Scientist: What surface of the target does this antibody Fv cover? The target is glutaredoxin 2 from Cyanobacteriota.

Target sequence: MKLTLYSKPGCHLCEGLQEKLEQIHTIELEIRDITTREDWFQAYQYEIPVLYLEETMLPRPSPRSTVQQLESMLQKYMSSNA

Starting design: VH: QVQLQESGPGLVKPSETLSLTCTVSGFPVSKAPWHWVRQAPGKGLEWLGVIAKSGRTHYNTPFTSRLTISVDTSKNQFSLKLSSVTAADTAVYYCARLKDLALDHWGQGTLVTVSS VL: EIVLTQSPDFQSVTPKEKVTITCRASQSVLYFFHWYQQKPDQSPKLLIKHASTLLSGIPSRFSGSGSGTDFTLTINSLEAEDAATYYCQQDFDLPLTFGQGTKLEIK

Here is the predicted structure of the unmutated complex.
């Protein structure tokens, strides 16, 4: 299962979320820097951080979410796709 | 073709709420981010905030406690409310559309004077 | 917050001369940078987006260059109708910020 994080340099919320997601070893994490593509910047510049599990957009996690809470949320979405 | 027009009272008393509406024609208000920018007489441009397609808002720091931007899709409008105004809020207020990463269409602007 | 500093604040210019306006950002904005023209009693008009892309309908005497922190607007042969105030603007980071403006007048 591939998890995609749309992010930008200097986005505090994005960087915090990325650090937590990198601790979850059951997921393939891809980071997309929206400043490298105009279509990503246009879509997400006011929305980041944005998460996709495969092609499904996930709700934006609270900045207070723990690694364990994030992992639990992701496992629920992975079970629904199975 | 896209047109934007600001409307609202031109005179607001100190401590009251400034309320403006931007009417959008030729483009669905749900399909772009929308910005408010103001300009005090003889001064430069000041960004106030944006409402994203998702409804998420971002406000410039001095206005975070006083500013509300909202959308009414049924009327194809978006609006601004700025509470607790003072004479420093006297300005021309512009609404603008973001498209292709730039503010490509602006309203004509409406002067709001804050005076007793 | 990213501060944009324009130079000069004011310039009085003879028609047909080349005009250069600069804008410096306090940190890199890559190419998320735009120029606007504002004539008296009018709303701003987008001239150049993404540092160098000229909008449809804007005369070819206008050009933009730069990336990162240093940007330039050039008018190669000034026309009387170009008398206006010019603003730079970045939207790399929130809040969106504008330069203080450069007023051009005809001698």
């Amino acid at each position: 299962m591939k998890l995609t994080l749309y992010s930008k340099p200097g986005c505090h919320l994005c960087e915090g979320l990325q650090e937590k997601l990198e601790q979850i070893h059951t997921i393939e994490l891809e980071i997309r820097d929206i400043t490298t593509r105009e279509d990503w910047f246009q879509a997400y510049q006011y929305e980041i951080p944005v998460l996709y599990l495969e092609e499904t957009m996930l709700p934006r996690p609270s900045p207070r979410s723990t690694v364990q809470q994030l992992e639990s949320m992701l496992q629920k979405y992975m079970s629904s796709n199975a | 073709q896209v047109q934007l027009q600001e409307s609202g009272p031109g005179l607001v008393k100190p401590s009251e709420t400034l309320s403006l509406t931007c009417t959008v024609s030729g483009f669905p208000v749900s399909k772009a981010p929308w910005h408010w920018v103001r300009q005090a007489p003889g001064k430069g441009l000041e960004w106030l905030g944006v409402i994203a397609k998702s409804g998420r808002t971002h406000y410039n720091t001095p206005f975070t406690s006083r500013l509300t931007i909202s959308v009414d899709t049924s009327k194809n409008q978006f609006s601004l409310k700025l509470s607790s105004v003072t004479a420093a809020d006297t300005a021309v207020y512009y609404c603008a559309r973001l498209k292709d990463l730039a503010l490509d269409h602006w309203g004509q602007g409406t002067l709001v004077t804050v005076s007793s | 917050e990213i501060v944009l500093t324009q130079s000069p604040d004011f310039q009085s210019v003879t028609p047909k001369e080349k005009v250069t306006i600069t804008c410096r950002a306090s940190q890199s904005v890559l190419y998320f940078f735009h120029w606007y023209q504002q004539k008296p009693d009018q709303s701003p008009k987008l001239l150049i987006k993404h540092a160098s892309t000229l909008l449809s309908g804007i005369p070819s005497r206008f050009s933009g260059s730069g990336s990162g922190t240093d940007f330039t607007l050039t008018i190669n042969s000034l026309e009387a109708e170009d008398a206006a105030t010019y603003y730079c603007q970045q939207d790399f980071d929130l809040p969106l910020t504008f330069g203080q403006g450069t007023k051009l007048e005809i001698k």

Colleague: It covers a helical patch bearing Thr35, Glu38, Phe41 and Gln42, along with loop residues including Lys8, Tyr46 and Glu47. The structures and all effects on binding are computed, not measured. Numbering is sequential along each chain; antibody residues carry VH or VL, and unprefixed residues are the target's.

Scientist: How does predicted affinity change with VL F92Y?

Colleague: It rises, and this mutant becomes the template. In CDR-L3, either ring rests against Thr35 while the residue's backbone hydrogen-bonds to Lys8. Tyrosine adds a hydroxyl, which may suit these polar surroundings, but the unchanged contacts don't explain the gain.

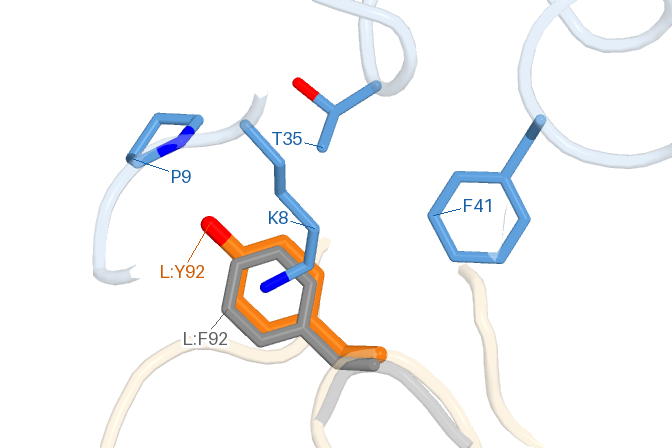
VL F92Y near Lys8, Pro9, Thr35 and Phe41, with the old side chain in gray, the new one in orange and target residues in blue. Each close-up shows one of several predicted models, with close polar atoms joined by dashes; some don't hold up in repeat predictions, and the text doesn't count them.

Scientist: What's the verdict on VH V50Y?

Colleague: Strongly detrimental to predicted binding, so valine stays. This CDR-H2 valine sits against Tyr46. The mutant has no reliable modelled pose, so I can only infer that the site needs a close fit, which a large aromatic ring would upset.

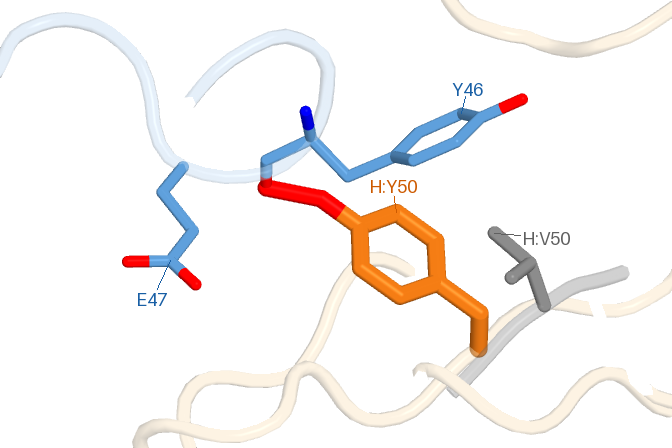
VH V50Y with target Tyr46 and Glu47.

Scientist: Does VH H58N damage binding to the target?

Colleague: It does; predicted binding suffers, and the swap is dropped. The CDR-H2 histidine lies against Tyr46 and hydrogen-bonds to its backbone, whereas asparagine hardly reaches it. Nearby, VH Arg56 trades hydrogen bonds with the Tyr46 and Ile48 backbone for a salt bridge to Glu47, and the VH Ser54 backbone gains a bond to Glu47. Those additions apparently don't cover the losses.

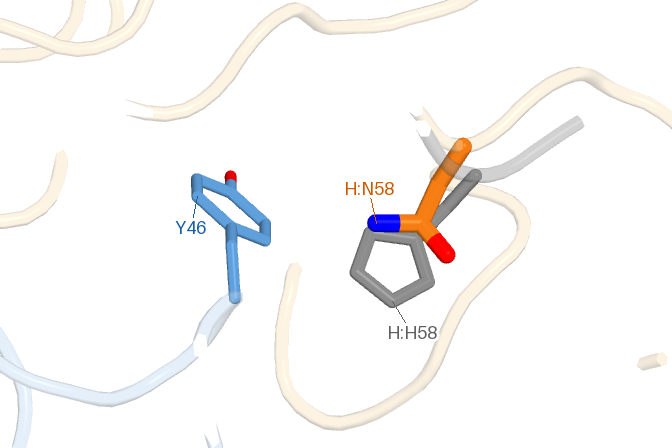
VH H58N beside target Tyr46.

Scientist: Up, down or flat for VL F32Y?

Colleague: Flat, in the prediction, so the template keeps phenylalanine. Both CDR-L1 rings contact Thr35 and Phe41, and tyrosine adds a hydrogen bond to the Thr35 backbone. A hydroxyl gives up bonds to water when it enters an interface, which may cancel the benefit.

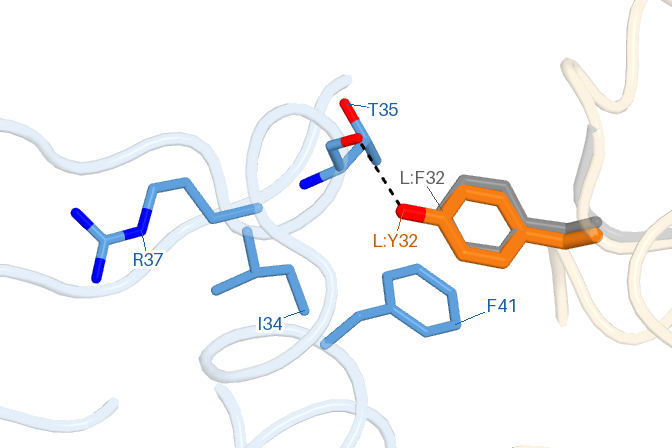
VL F32Y with target Ile34, Thr35, Arg37 and Phe41.

Scientist: What happens to predicted affinity with VH R56E?

Colleague: It falls, and arginine is retained. From CDR-H2, arginine hydrogen-bonds to the backbone of Tyr46, Glu47 and Ile48, despite lying near the positive Arg60. Glutamate forms a salt bridge with Arg60, but loses those bonds and brings its negative charge close to Glu47. The reversal seems to exchange one repulsion for another while sacrificing a good hydrogen-bond donor.

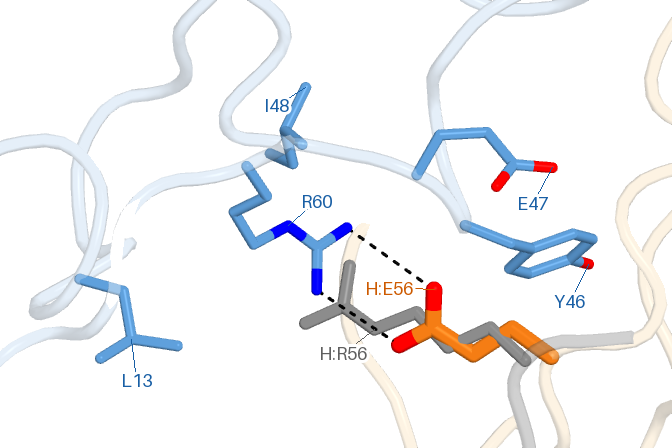
VH R56E among target Tyr46, Glu47, Ile48 and Arg60.

Scientist: And the verdict on VL D91L?

Colleague: Neutral for predicted binding, leaving the template as it is. The CDR-L3 aspartate only grazes Phe41 and Gln45, and leucine merely brushes those and Tyr46. Elsewhere, VH His35 stops packing against Tyr46, and VH Arg56 exchanges bonds to the Tyr46 and Glu47 backbone for a Glu47 salt bridge. Simply replacing the charge with a hydrophobic group appears to offer little.

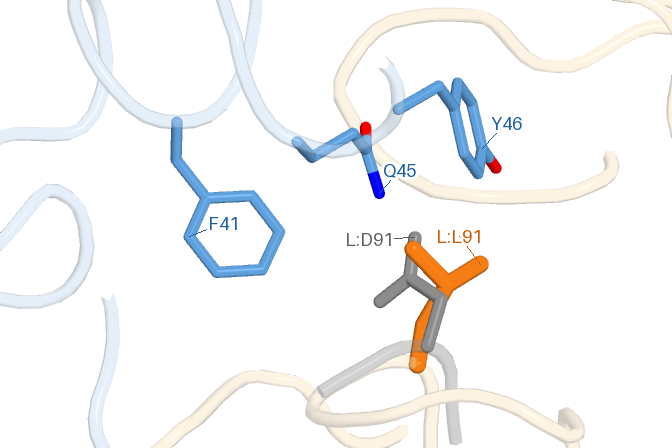
VL D91L near target Phe41, Gln45 and Tyr46.

Scientist: Is binding harmed by VH H35I?

Colleague: It is; modelled binding weakens, so histidine stays. In CDR-H1 it both touches Tyr46 and hydrogen-bonds to it. Isoleucine has no polar group to offer and makes scant contact, while VH Arg56 also loses its bond to the Tyr46 backbone. A looser hold on that tyrosine is the likely cost.

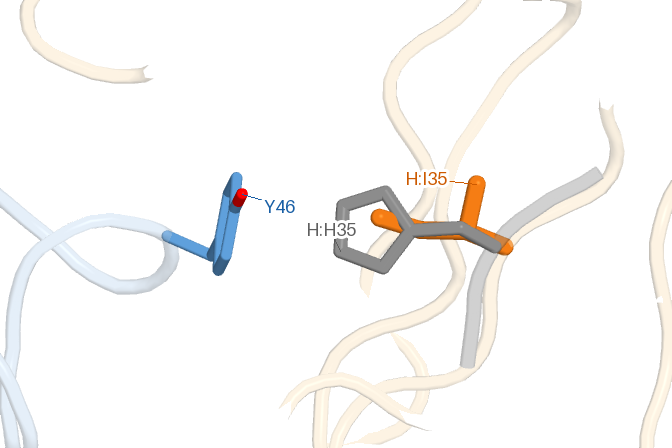
VH H35I beside target Tyr46.

Scientist: Does VH V50A send binding up, down or flat?

Colleague: Far down, by the prediction, and it isn't kept. Valine's contact with Tyr46 gives way to a complex too uncertain to interpret. Alanine presumably leaves a gap. Since tyrosine also fares badly, the position seems sensitive to both too little bulk and too much.

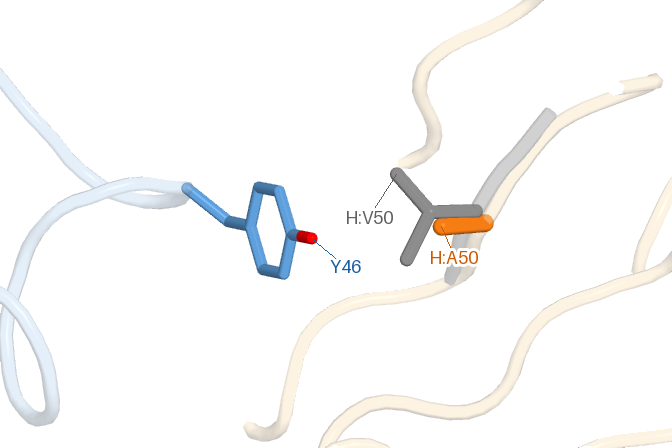
VH V50A with target Tyr46.

Scientist: Describe the change in predicted affinity from VL H50Y.

Colleague: It holds about steady, and the template is unchanged. This CDR-L2 histidine is at the edge of contact with Glu38, and tyrosine reaches far enough to lie against it. The VH Ser54 backbone gains a hydrogen bond to Glu47, but VH His35 loses its bond to Tyr46, and VH Arg56 loses those to the Tyr46 and Ile48 backbone. The gains and losses may simply balance.

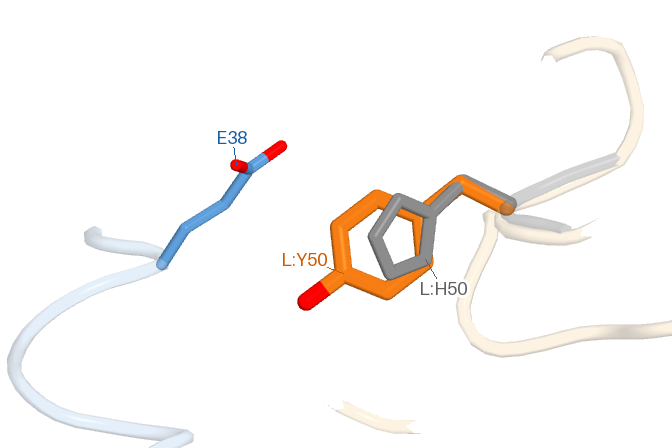
VL H50Y next to target Glu38.

Scientist: What's the verdict for VH V50P?

Colleague: Highly detrimental in the prediction, so valine remains. The mutant can't be placed on the target with confidence, leaving no new contacts to compare. Proline is close to valine in size, but it restricts the backbone and lacks an amide hydrogen, so it may distort the strand that supports the contact with Tyr46.

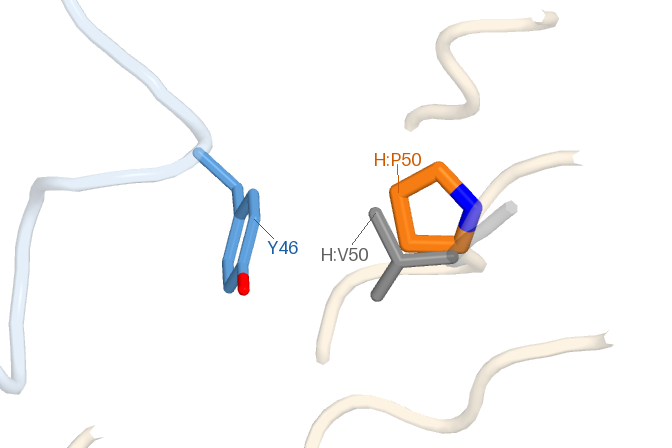
VH V50P near target Tyr46.

Scientist: Does VH L98E damage binding?

Colleague: It doesn't; predicted binding improves, and the swap joins VL F92Y in the template. Leucine in CDR-H3 only packs against Tyr46. Glutamate keeps that contact and adds hydrogen bonds to Gln45 and Tyr46. Meanwhile VH His35 loses its bond and packing with Tyr46, and VH Arg56 forms a salt bridge with Glu47 instead of bonding to its backbone. The likely advantage is that glutamate's carbon stem still meets the ring while its carboxylate accepts hydrogen bonds that leucine cannot.

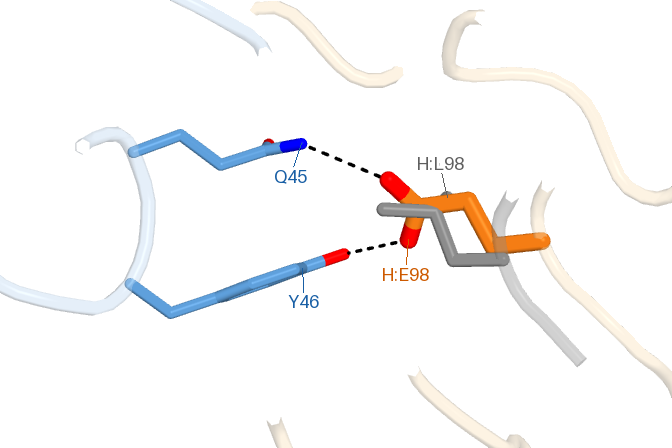
VH L98E with target Gln45 and Tyr46.

Scientist: Up, down or flat with VL L94F?

Colleague: Down, as modelled, so leucine is kept. Either CDR-L3 side chain rests on Tyr46, and the mutant even gains a hydrogen bond from VH Asp100 to Gln42. The contacts don't account for the drop, though a rigid ring may fit less comfortably than leucine.

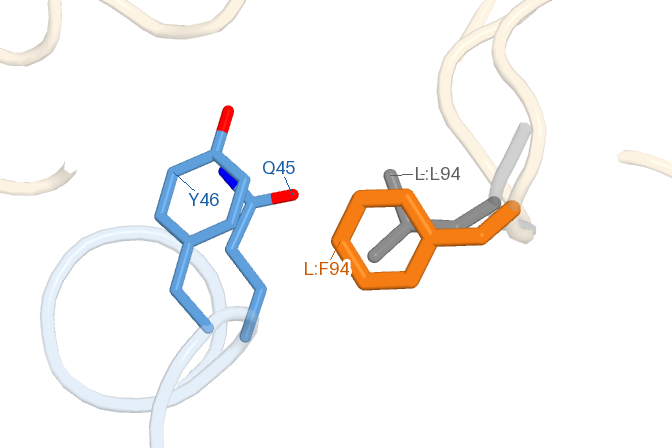
VL L94F beside target Gln45 and Tyr46.

Scientist: How does predicted affinity respond to VH V50I?

Colleague: It falls, and valine stays again. Isoleucine preserves the contact with Tyr46, but VH Glu98 loses its hydrogen bond to Gln45. Perhaps the extra carbon nudges the target loop. The penalty is milder than with tyrosine, alanine or proline, which fits a site that favors valine's particular size and branched shape.

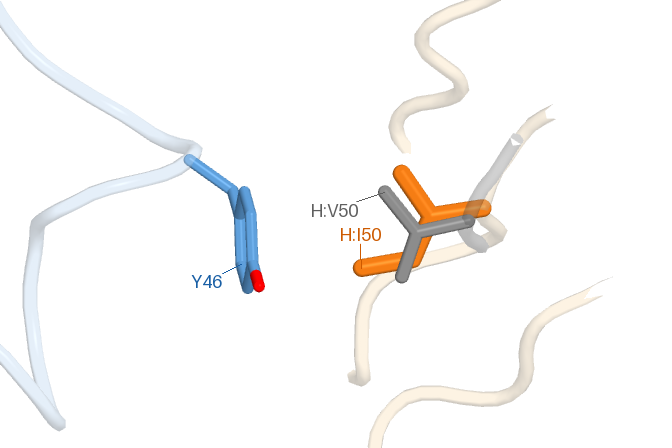
VH V50I next to target Tyr46.

Scientist: Your verdict on VH P33F?

Colleague: Detrimental to predicted binding, and it isn't carried forward. Both proline and phenylalanine meet Tyr46 from CDR-H1, while across the interface VL Tyr92 loses the packing against Lys8 that it has in the current template. The local contacts offer no clear cause; proline's compactness or its hold on the loop's shape may matter.

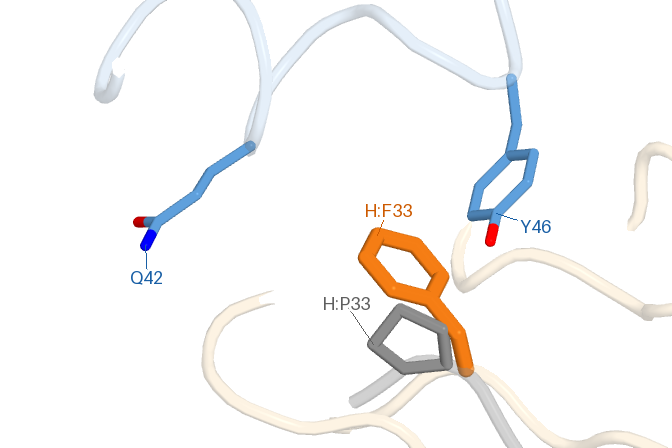
VH P33F with target Gln42 and Tyr46.

Scientist: Does VL Y92S hurt binding to the target?

Colleague: It does; predicted binding suffers badly, so tyrosine stays. Tyrosine lies against Lys8 and Thr35 and bonds to Lys8 through its backbone. The serine mutant yields no trustworthy pose. Serine could in principle make the same backbone bond, and it has a hydroxyl too, so I infer that the ring shared by tyrosine and phenylalanine is what it lacks.

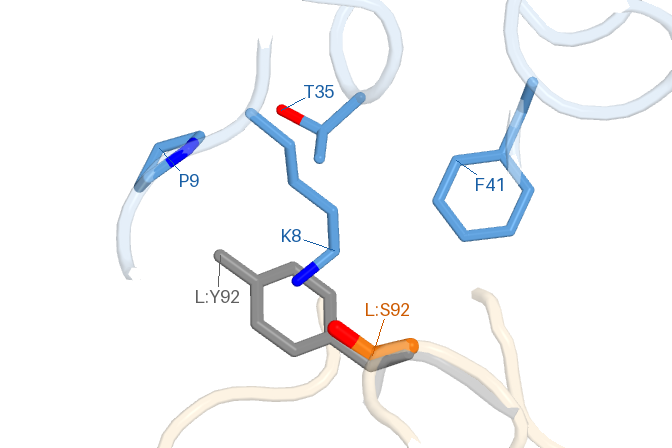
VL Y92S laid onto the earlier design's pose, with target Lys8, Pro9, Thr35 and Phe41.

Scientist: Is binding up, down or flat with VL D91H?

Colleague: Up, in the prediction, and the mutant becomes the template. Where aspartate only skims Phe41 and Gln45, histidine hydrogen-bonds to Gln45 and Tyr46, although VL Tyr92 loses its packing against Lys8. Leucine here is neutral on an earlier template, which suggests that the new bonds matter more than removal of the negative charge.

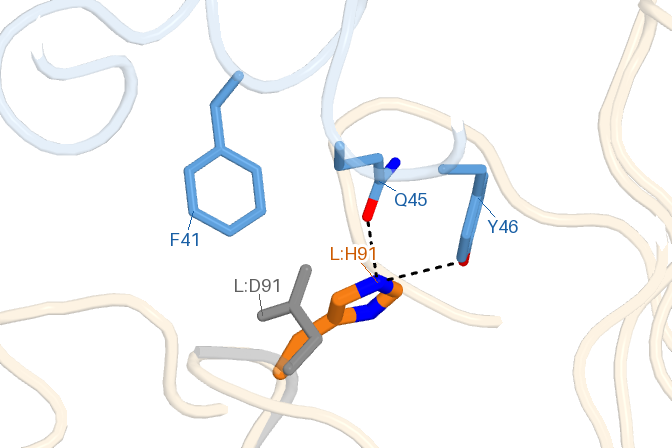
VL D91H near target Phe41, Gln45 and Tyr46.

Scientist: Which design comes out best overall?

Colleague: The one combining VH L98E with VL D91H/F92Y. Its predicted binding is far better than the starting design's, and its interface is modelled with confidence.

Final design: VH: QVQLQESGPGLVKPSETLSLTCTVSGFPVSKAPWHWVRQAPGKGLEWLGVIAKSGRTHYNTPFTSRLTISVDTSKNQFSLKLSSVTAADTAVYYCAREKDLALDHWGQGTLVTVSS VL: EIVLTQSPDFQSVTPKEKVTITCRASQSVLYFFHWYQQKPDQSPKLLIKHASTLLSGIPSRFSGSGSGTDFTLTINSLEAEDAATYYCQQHYDLPLTFGQGTKLEIK

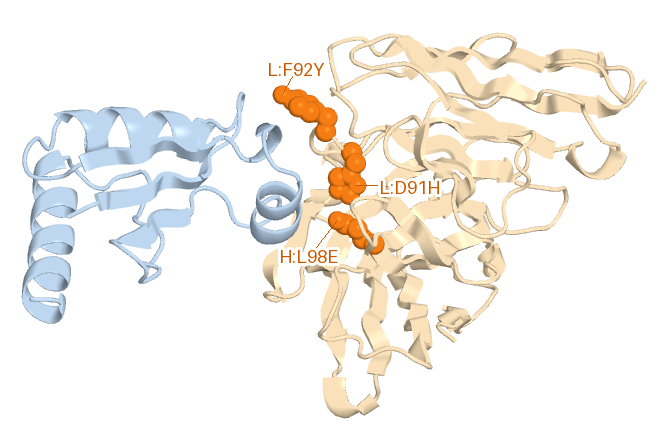
The whole final complex, with the target in pale blue, the binder in pale orange and side chains that differ from the start as orange spheres.

Scientist: So what does this target want from a binder?

Colleague: The predictions favor a snug pocket around Tyr46, lined by VH Pro33, VH Val50, VH Ala52 and VL Leu94, with VH His58 bonding to the target backbone. They also favor polar side chains that reach both Gln45 and Tyr46, as VH Glu98 and VL His91 do. Around that center, they prefer VH Arg56 beside Glu47 and an aromatic ring at VL position 92 against Thr35, with tyrosine the best of those tried. VH Leu101 and VL Phe32 cover Phe41, and VL Asp93 pairs with Lys8, though no swap here tests that leucine or aspartate.

They disfavor replacing VH Val50, putting phenylalanine at VH 33 or VL 94, shrinking VL 92 to serine, reversing the charge at VH 56, or substituting side chains that fall short of Tyr46 at VH 35 and VH 58. Extra contacts with the helical patch from VL 32 or VL 50 bring no clear predicted gain, whereas added hydrogen bonds to Gln45 and Tyr46 accompany better predicted binding.